A phenylalanine on a helix of SecB, the Pseudomonas preprotein translocase subunit, lay at the centre of the modelled binding site, where side chains from separate parts of a 72-residue minibinder converged on its ring. The structures described here were computed rather than measured, as was every verdict on whether a mutation strengthened, weakened or maintained binding.

Target sequence: MKINIIDSRVTELYFSPSKIDGSTEEMNESLKGSATFKARVEFSEKNFFVVFALTLHLDEEVVIKLGYKSRFETDNEIDEEFKSSNFPYVNAPAIAYPFLRAFVANITLSSGYAPVMLPSVNFVAMKDKVMAESGR

Starting binder sequence: MSPYERLLELYEKYKDFIKEKGLLLFLNIVAKFVEFAKNGKLTDEQIEKILDLVKEPIENVEKNDEDFKLFQ

A model of the two together, with the target as the first chain:
């Protein structure tokens, strides 16, 4: 099966004072200003999507809530064998994540903040969480 | 070469490849980093980090596309 990343789109972008969204309690020691990060996969015929959800605190007063959806295309119909494999939950997130990192650095810089460089993520270690978030 | 010049060289080398792949959001992101670097909005250290940030998506796409094996 030949698989290509096709495009990415922002599905949600919210900049606000940190107390408005109310979800500030998850911490990742590798991220400055505290953050939450989730990934899931959606399937549709010959397409699947890696969907990232990120909440990032830039300082005491500002939070970003970001949805970032990357589309992958396959040359054949997606079957249950593929949906049960590692590729959509490990390899595809690993391919898509560097695009998210570039976007986050860009949007923070473009918005008047120091650019935020998200840390590397081990998607092998995250596989079960990604599958669970995908309803698998 | 300066970090800025290396970032500009990377953009010029890959912009048509990125565009052909339809990765237009990413293309605009890289172009904006070049603009920020040119306008003194980034330190050399920040540009070095951005170079690494930008290279990884390109490398991921090149590995999936044997028809576009452009190295360095």
């Amino acid at each position: 099966m030949k698989i290509n990343i096709i495009d990415s789109r922002v599905t949600e972008l919210y900049f606000s004072p940190s107390k408005i969204d109310g979800s500030t309690e998850e911490m990742n020691e590798s991220l400055k200003g505290s953050a939450t990060f989730k990934a899931r996969v959606e399937f549709s015929e010959k397409n699947f999507f890696v969907v990232f959800a990120l909440t990032l605190h830039l300082d005491e007063e500002v939070v970003i809530k970001l949805g970032y959806k990357s589309r992958f295309e396959t040359d054949n119909e997606i079957d249950e064998e593929f949906k049960s494999s590692n590729f959509p939950y490990v390899n595809a997130p690993a391919i898509a994540y560097p695009f998210l990192r570039a976007f986050v650095a860009n949007i923070t810089l473009s918005s008047g903040y120091a650019p935020v460089m998200l840390p590397s993520v081990n998607f092998v270690a995250m596989k079960d969480k990604v599958m669970a978030e995908s309803g698998r | 070469m300066s970090p800025y010049e290396r970032l500009l060289e990377l953009y010029e080398k890959y912009k048509d490849f990125i565009k052909e792949k339809g990765l237009l959001l990413f293309l605009n992101i890289v172009a904006k980093f070049v603009e920020f670097a040119k306008n003194g909005k980034l330190t050399d250290e920040q540009i070095e980090k951005i170079l690494d940030l930008v290279k990884e998506p390109i490398e991921n796409v090149e590995k999936n596309d044997e028809d576009f094996k452009l190295f360095q």

That phenylalanine, the target's Phe99, was surrounded by the binder's Leu23, Phe26, Pro57 and Val61. The binder's second helix ran along a largely nonpolar stretch of the target from Phe99 to Ser110, while its third helix covered the target's Ile95, Pro98, Arg101 and Met117. This design was the initial running best, and each candidate was built from the running best of the time and compared with it.

The first candidate, L25F, was predicted to be very harmful. In the binder's second helix, Leu25 had rested against the target's Tyr68 and Phe103. The phenylalanine left both and lay against Asp7, Ser8 and Phe99 instead, suggesting that a rigid ring did not fit the space the leucine occupied. New contacts from the binder's tail to the target's Ile3 and Phe87 did not compensate.

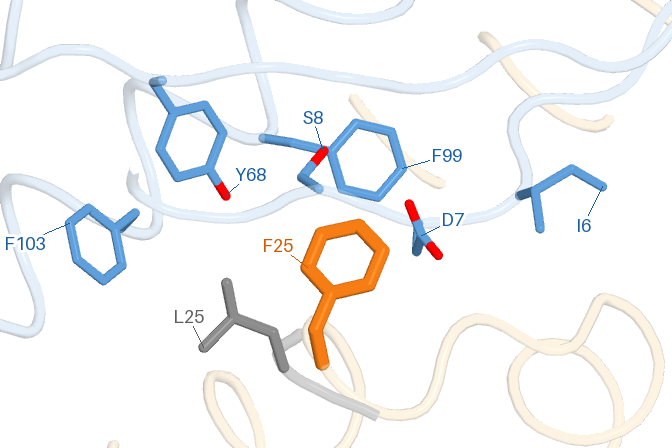
L25F is shown near the target's Asp7, Ser8, Tyr68, Phe99 and Phe103, with the old side chain in gray, the new one in orange and target residues in blue. Each close-up shows one of several predicted models, with close polar atoms joined by dashes; some don't hold up in repeat predictions, and the text doesn't count them.

P57I, in the binder's third helix, was predicted to be harmful. Isoleucine touched the target's Pro98 and Phe99 just as proline had, and the binder's Leu53 now reached Pro98. However, the binder's Phe26 lost contact with Ala102, Val61 came away from Phe99, and the backbone of Ile29 lost its hydrogen bond to Asn106. Replacing the compact proline, which tends to bend a helix, may have shifted the packing on both binder helices.

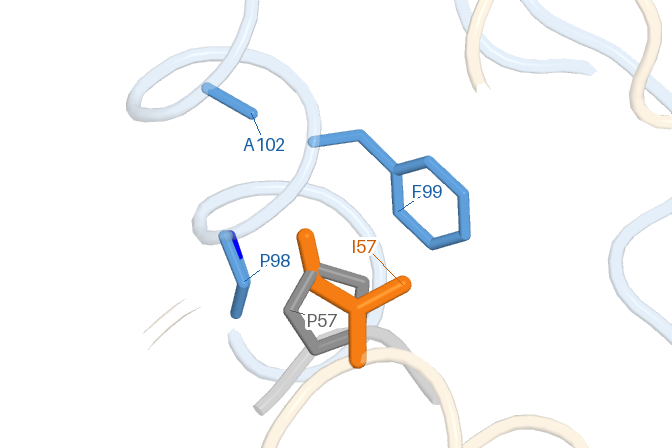
Binder mutation P57I is shown with the target's Pro98, Phe99 and Ala102.

For L25Y+F36I+E56L, the predicted effect was severely harmful. The mutations altered the binder residues that had met the target's Tyr68 and Phe103 (Leu25), Leu109 and Ser110 (Phe36), and Pro98 and Arg101 (Glu56). No reliable binding arrangement emerged, so the new contacts could not be assessed. A ring at position 25 was a plausible cause, given L25F, but its effect was not isolated.

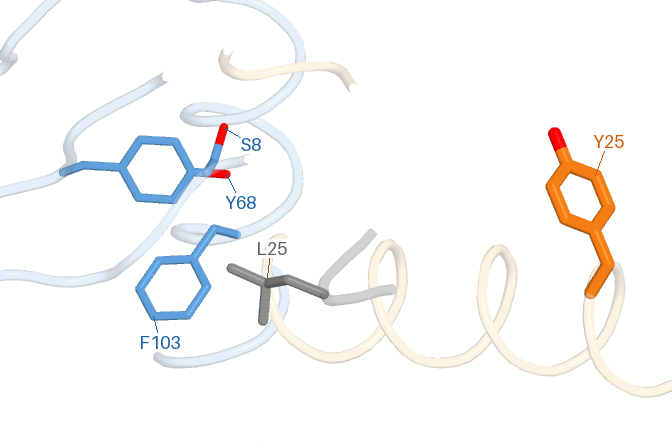
L25Y is shown beside the target's Ser8, Tyr68 and Phe103, with the variant superimposed on the earlier design's pose.

L25E+I29K+L42F was also predicted to be very harmful, and the model could not place this binder with any certainty. Charged side chains replaced Leu25 and Ile29, which had both lain against the target's Phe103, and a ring replaced the loop residue Leu42 next to the target's Leu109. Burying charges against a nonpolar surface is generally costly and could account for the result, although the mutations could not be judged separately.

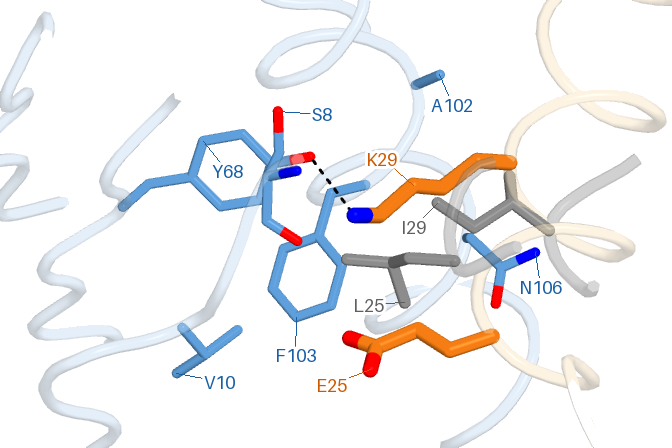
Binder mutations I29K and L25E are shown with the target's Ser8, Val10, Tyr68, Ala102, Phe103 and Asn106.

E56I was predicted to be harmless, bringing no clear gain or loss. The binder's Glu56 had touched the target's Pro98 and formed a salt bridge with Arg101, and isoleucine kept only the Pro98 contact. The salt bridge therefore appeared dispensable, as ion pairs exposed to water often are. The starting design remained the running best.

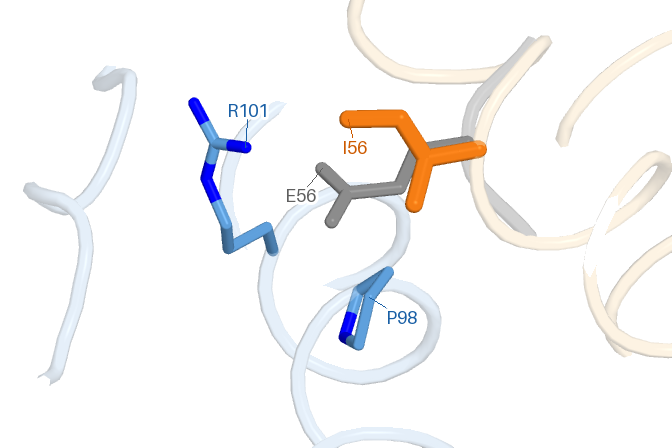
Binder mutation E56I is shown beside the target's Pro98 and Arg101.

The next candidate, I29V, was predicted to be helpful and became the running best. Like isoleucine, valine sat in the binder's second helix against the target's Ala102, Phe103 and Asn106, with a backbone hydrogen bond to Asn106. These unchanged contacts did not explain the gain, though a shorter side chain may have let the helix settle more easily.

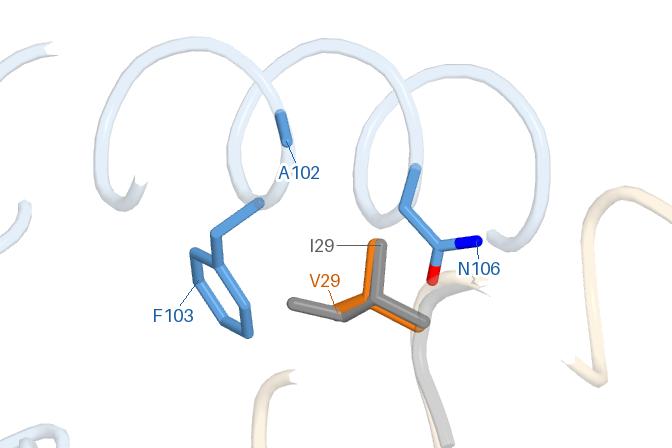
Binder mutation I29V is shown against the target's Ala102, Phe103 and Asn106.

L25F, now made alongside Val29, was again predicted to be strongly harmful. The binder's Leu25 had contacted the target's Ser8, Tyr68 and Phe103, whereas the ring once more turned to Asp7, Ser8 and Phe99. Shortening the neighbouring residue had apparently not made room for it.

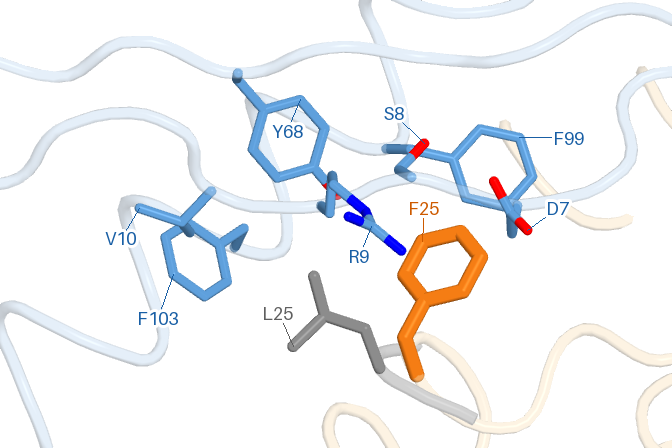
L25F in the Val29 binder is shown with the target's Asp7, Ser8, Tyr68, Phe99 and Phe103.

The prediction for V29G was that it would be harmless. Glycine gave up valine's side-chain contacts with the target's Ala102, Phe103 and Asn106 but kept the backbone hydrogen bond to Asn106. Side-chain packing at this position thus seemed to contribute little, consistent with the earlier gain from trimming it. With no clear improvement, Val29 was retained.

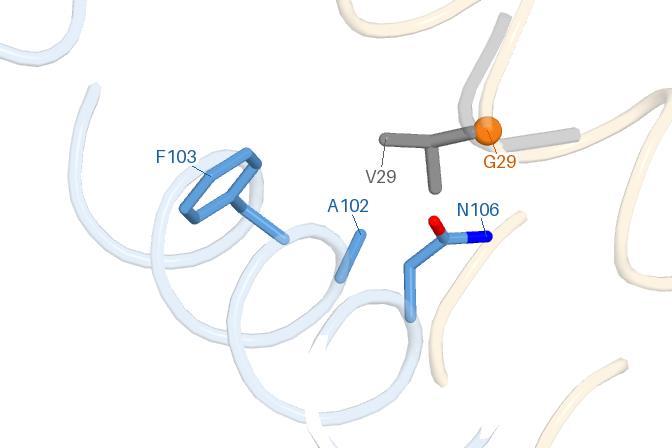
Binder mutation V29G is shown opposite the target's Ala102, Phe103 and Asn106.

L42I+K49R+K69R was likewise predicted to be harmless, and it was not carried forward. Each mutation preserved the character of its side chain. In the binder, Ile42 still met the target's Leu109, and Arg49 in the third helix still met Met117. In the tail, Arg69 only brushed the target's Met1, much as lysine had brushed Lys2, so the interface was little altered.

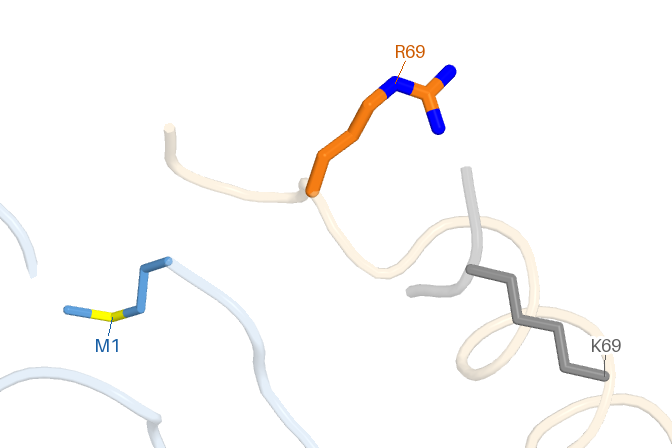
K69R is shown near the target's Met1, with the old binder superimposed on the new pose.

E56W was predicted to be harmful. Tryptophan kept the contact with the target's Pro98 and lost the salt bridge to Arg101, while the binder's Phe68 picked up contacts with Met1 and Phe82. Since E56I had lost the same salt bridge without penalty, the bulk of the tryptophan was the likelier cause, although the contacts did not show how it interfered.

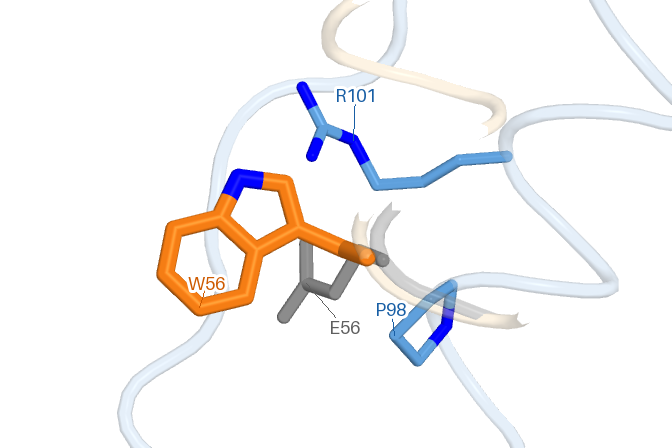
Binder mutation E56W is shown next to the target's Pro98 and Arg101.

V29I+N64L+K69F was predicted to be helpful, and it took over as the running best with all three mutations. Late in the binder's third helix, Asn64 had only grazed the target's Ile3 and Asn4. Leucine packed against Asn4, Ile5 and Ile95, and its backbone formed a hydrogen bond to Lys2. In the tail, Phe69 replaced a lysine that had scarcely touched the target, settled against Ile3 and Phe87, and made a backbone-to-backbone hydrogen bond with Met1. The binder's Asp65 also gained a backbone hydrogen bond to Lys2, and its Phe68 and Phe71 reached Met1.

The restored Ile29 kept its packing partners but lacked the hydrogen bond to the target's Asn106. Because this reversion undid a favourable mutation, the gain probably came from positions 64 and 69, where nonpolar side chains now covered a hydrophobic patch around the target's N-terminus. Their individual shares were not resolved.

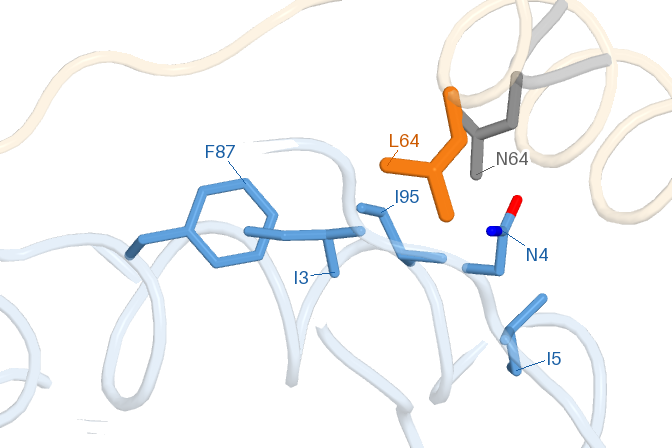
Binder mutation N64L is shown with the target's Ile3, Asn4, Ile5, Phe87 and Ile95.

A strongly harmful effect was predicted for V61F. In the binder's third helix, Val61 had touched the target's Phe99, and the larger ring reached Ile5 as well. At the same time, the binder's Asn60 lost its packing against Ile95 and its hydrogen bond to that residue's backbone, and Leu64 lost its bond to Lys2. The ring may have pushed this end of the helix out of position, a cost not offset by new contacts from the binder's Phe68 and Phe69.

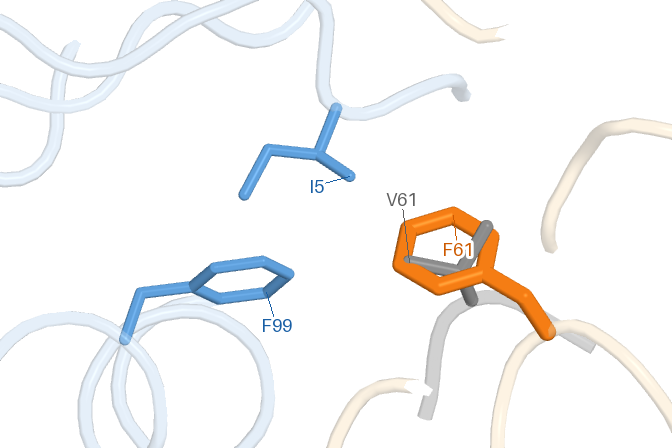
Binder mutation V61F is shown with the target's Ile5 and Phe99.

L23F, in the loop before the binder's second helix, was predicted to be highly harmful. Leucine had packed against the target's Phe99, and phenylalanine extended further to Ile5, Ile6 and Asp7. The binder's Lys49 regained contact with Met117, but the backbone hydrogen bonds from Leu64, Asp65 and Asp67 to the target's Lys2 disappeared. Crowding the target's first strand may have disturbed the N-terminal segment held by the binder's tail.

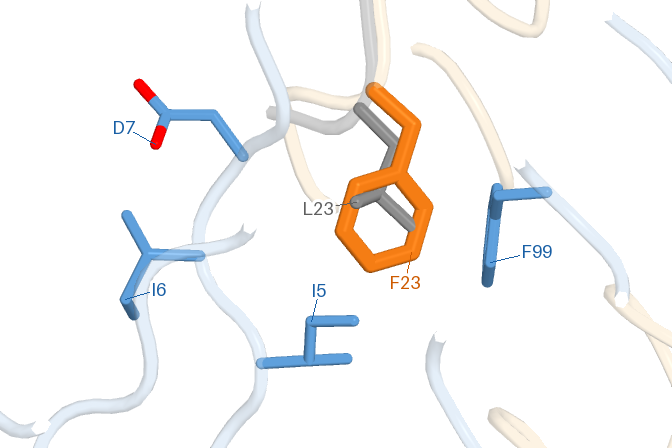
Binder mutation L23F is shown with the target's Ile5, Ile6, Asp7 and Phe99.

L23A was predicted to be very harmful too. Alanine no longer reached the target's Phe99 and only skimmed Ile6, and the same hydrogen bonds to Lys2 were lost. Taken with L23F, this suggested that position 23 needed a side chain long enough to meet Phe99 without crowding the adjacent strand.

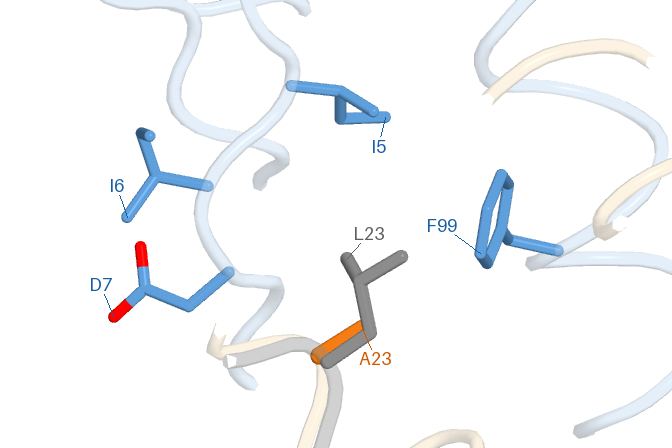
Binder mutation L23A is shown near the target's Ile5, Ile6, Asp7 and Phe99.

K32N+F68Y+F69K was predicted to be harmless overall. In the binder's second helix, Lys32 had made only glancing contact with the target's Asn106, whereas asparagine packed against it and formed hydrogen bonds to Asn106 and Ser110. The binder's residue 68 moved from Met1 to Lys2, and Lys69 kept no stable hold where phenylalanine had met Met1, Ile3 and Phe87. The binder's Phe36 also left Ser110, and Asp65 and Asp67 lost their bonds to Lys2. The new polar contacts may have balanced these losses, or Phe69 may have mattered less than its contacts implied. The running best was unchanged.

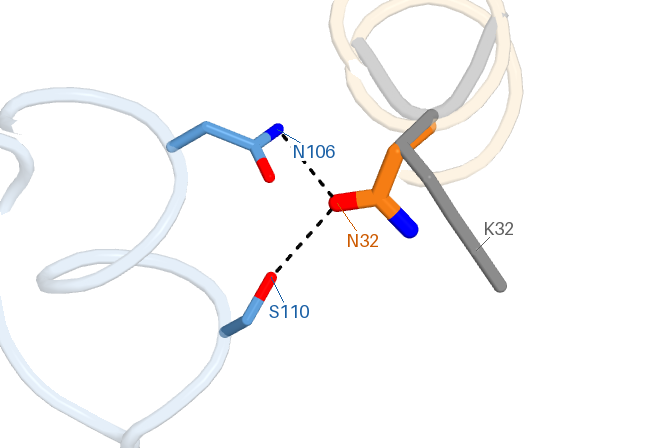
Binder mutation K32N is shown beside the target's Asn106 and Ser110.

K21E+F26Y+Q72Y was predicted to be severely harmful. The binder's residue 21, in the first helix, remained marginally in touch with the target's Ile6, and the terminal residue 72 lost its faint contact with Glu81. At the centre of the site, Tyr26 kept the contact with Phe99 but lost the one with Ala102. The binder's Val61, Phe68 and Phe71 also came away from Phe99, Met1 and Ser85, respectively. A hydroxyl group added to a tight nonpolar site was the most plausible cause, though F26Y was not tested alone.

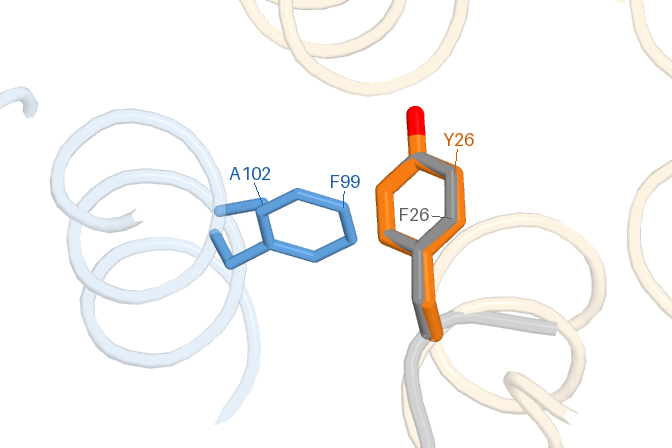
Binder mutation F26Y is shown with the target's Phe99 and Ala102.

The best design overall came from V29I+N64L+K69F. With position 29 back to isoleucine, it differed from the start only by N64L+K69F. That pair was predicted to be very helpful relative to the starting design, and the interface was modelled with confidence.

Final binder sequence: MSPYERLLELYEKYKDFIKEKGLLLFLNIVAKFVEFAKNGKLTDEQIEKILDLVKEPIENVEKLDEDFFLFQ

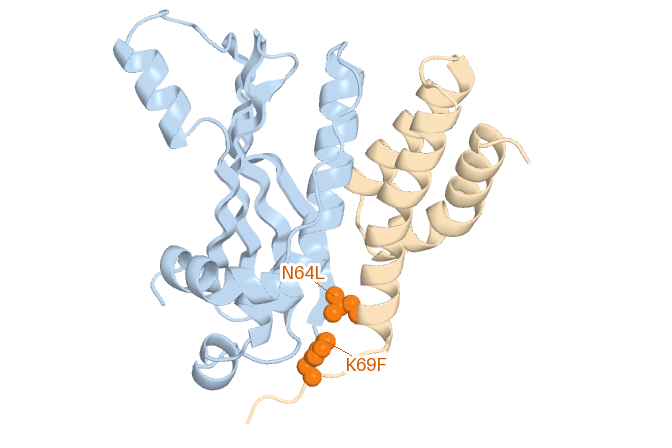
The final complex is shown with the target in pale blue, the binder in pale orange and the side chains that differ from the start as orange spheres.

The predictions favoured a closely fitted nonpolar core around the target's Phe99, Ala102 and Phe103, formed by leucines at binder positions 23 and 25, phenylalanine at 26, proline at 57 and valine at 61. They disfavoured rings at 23, 25 and 61, alanine at 23 and isoleucine at 57. Mutation sets that included tyrosine at 26 or charges at 25 and 29 also fared badly. Position 29 accepted small uncharged residues, with valine preferred to isoleucine in the starting design, and position 56 accepted glutamate or isoleucine but was poorer with tryptophan. The binder's Phe33, Phe36 and Leu42 covered the target's Leu109, and Asn60 bonded to the backbone of Ile95, although none was varied alone. The largest predicted gain came from leaving the core intact and extending the interface, with leucine at 64 and phenylalanine at 69 together covering the target's Ile3, Ile5, Phe87 and Ile95 while the nearby binder backbone formed hydrogen bonds to Met1 and Lys2.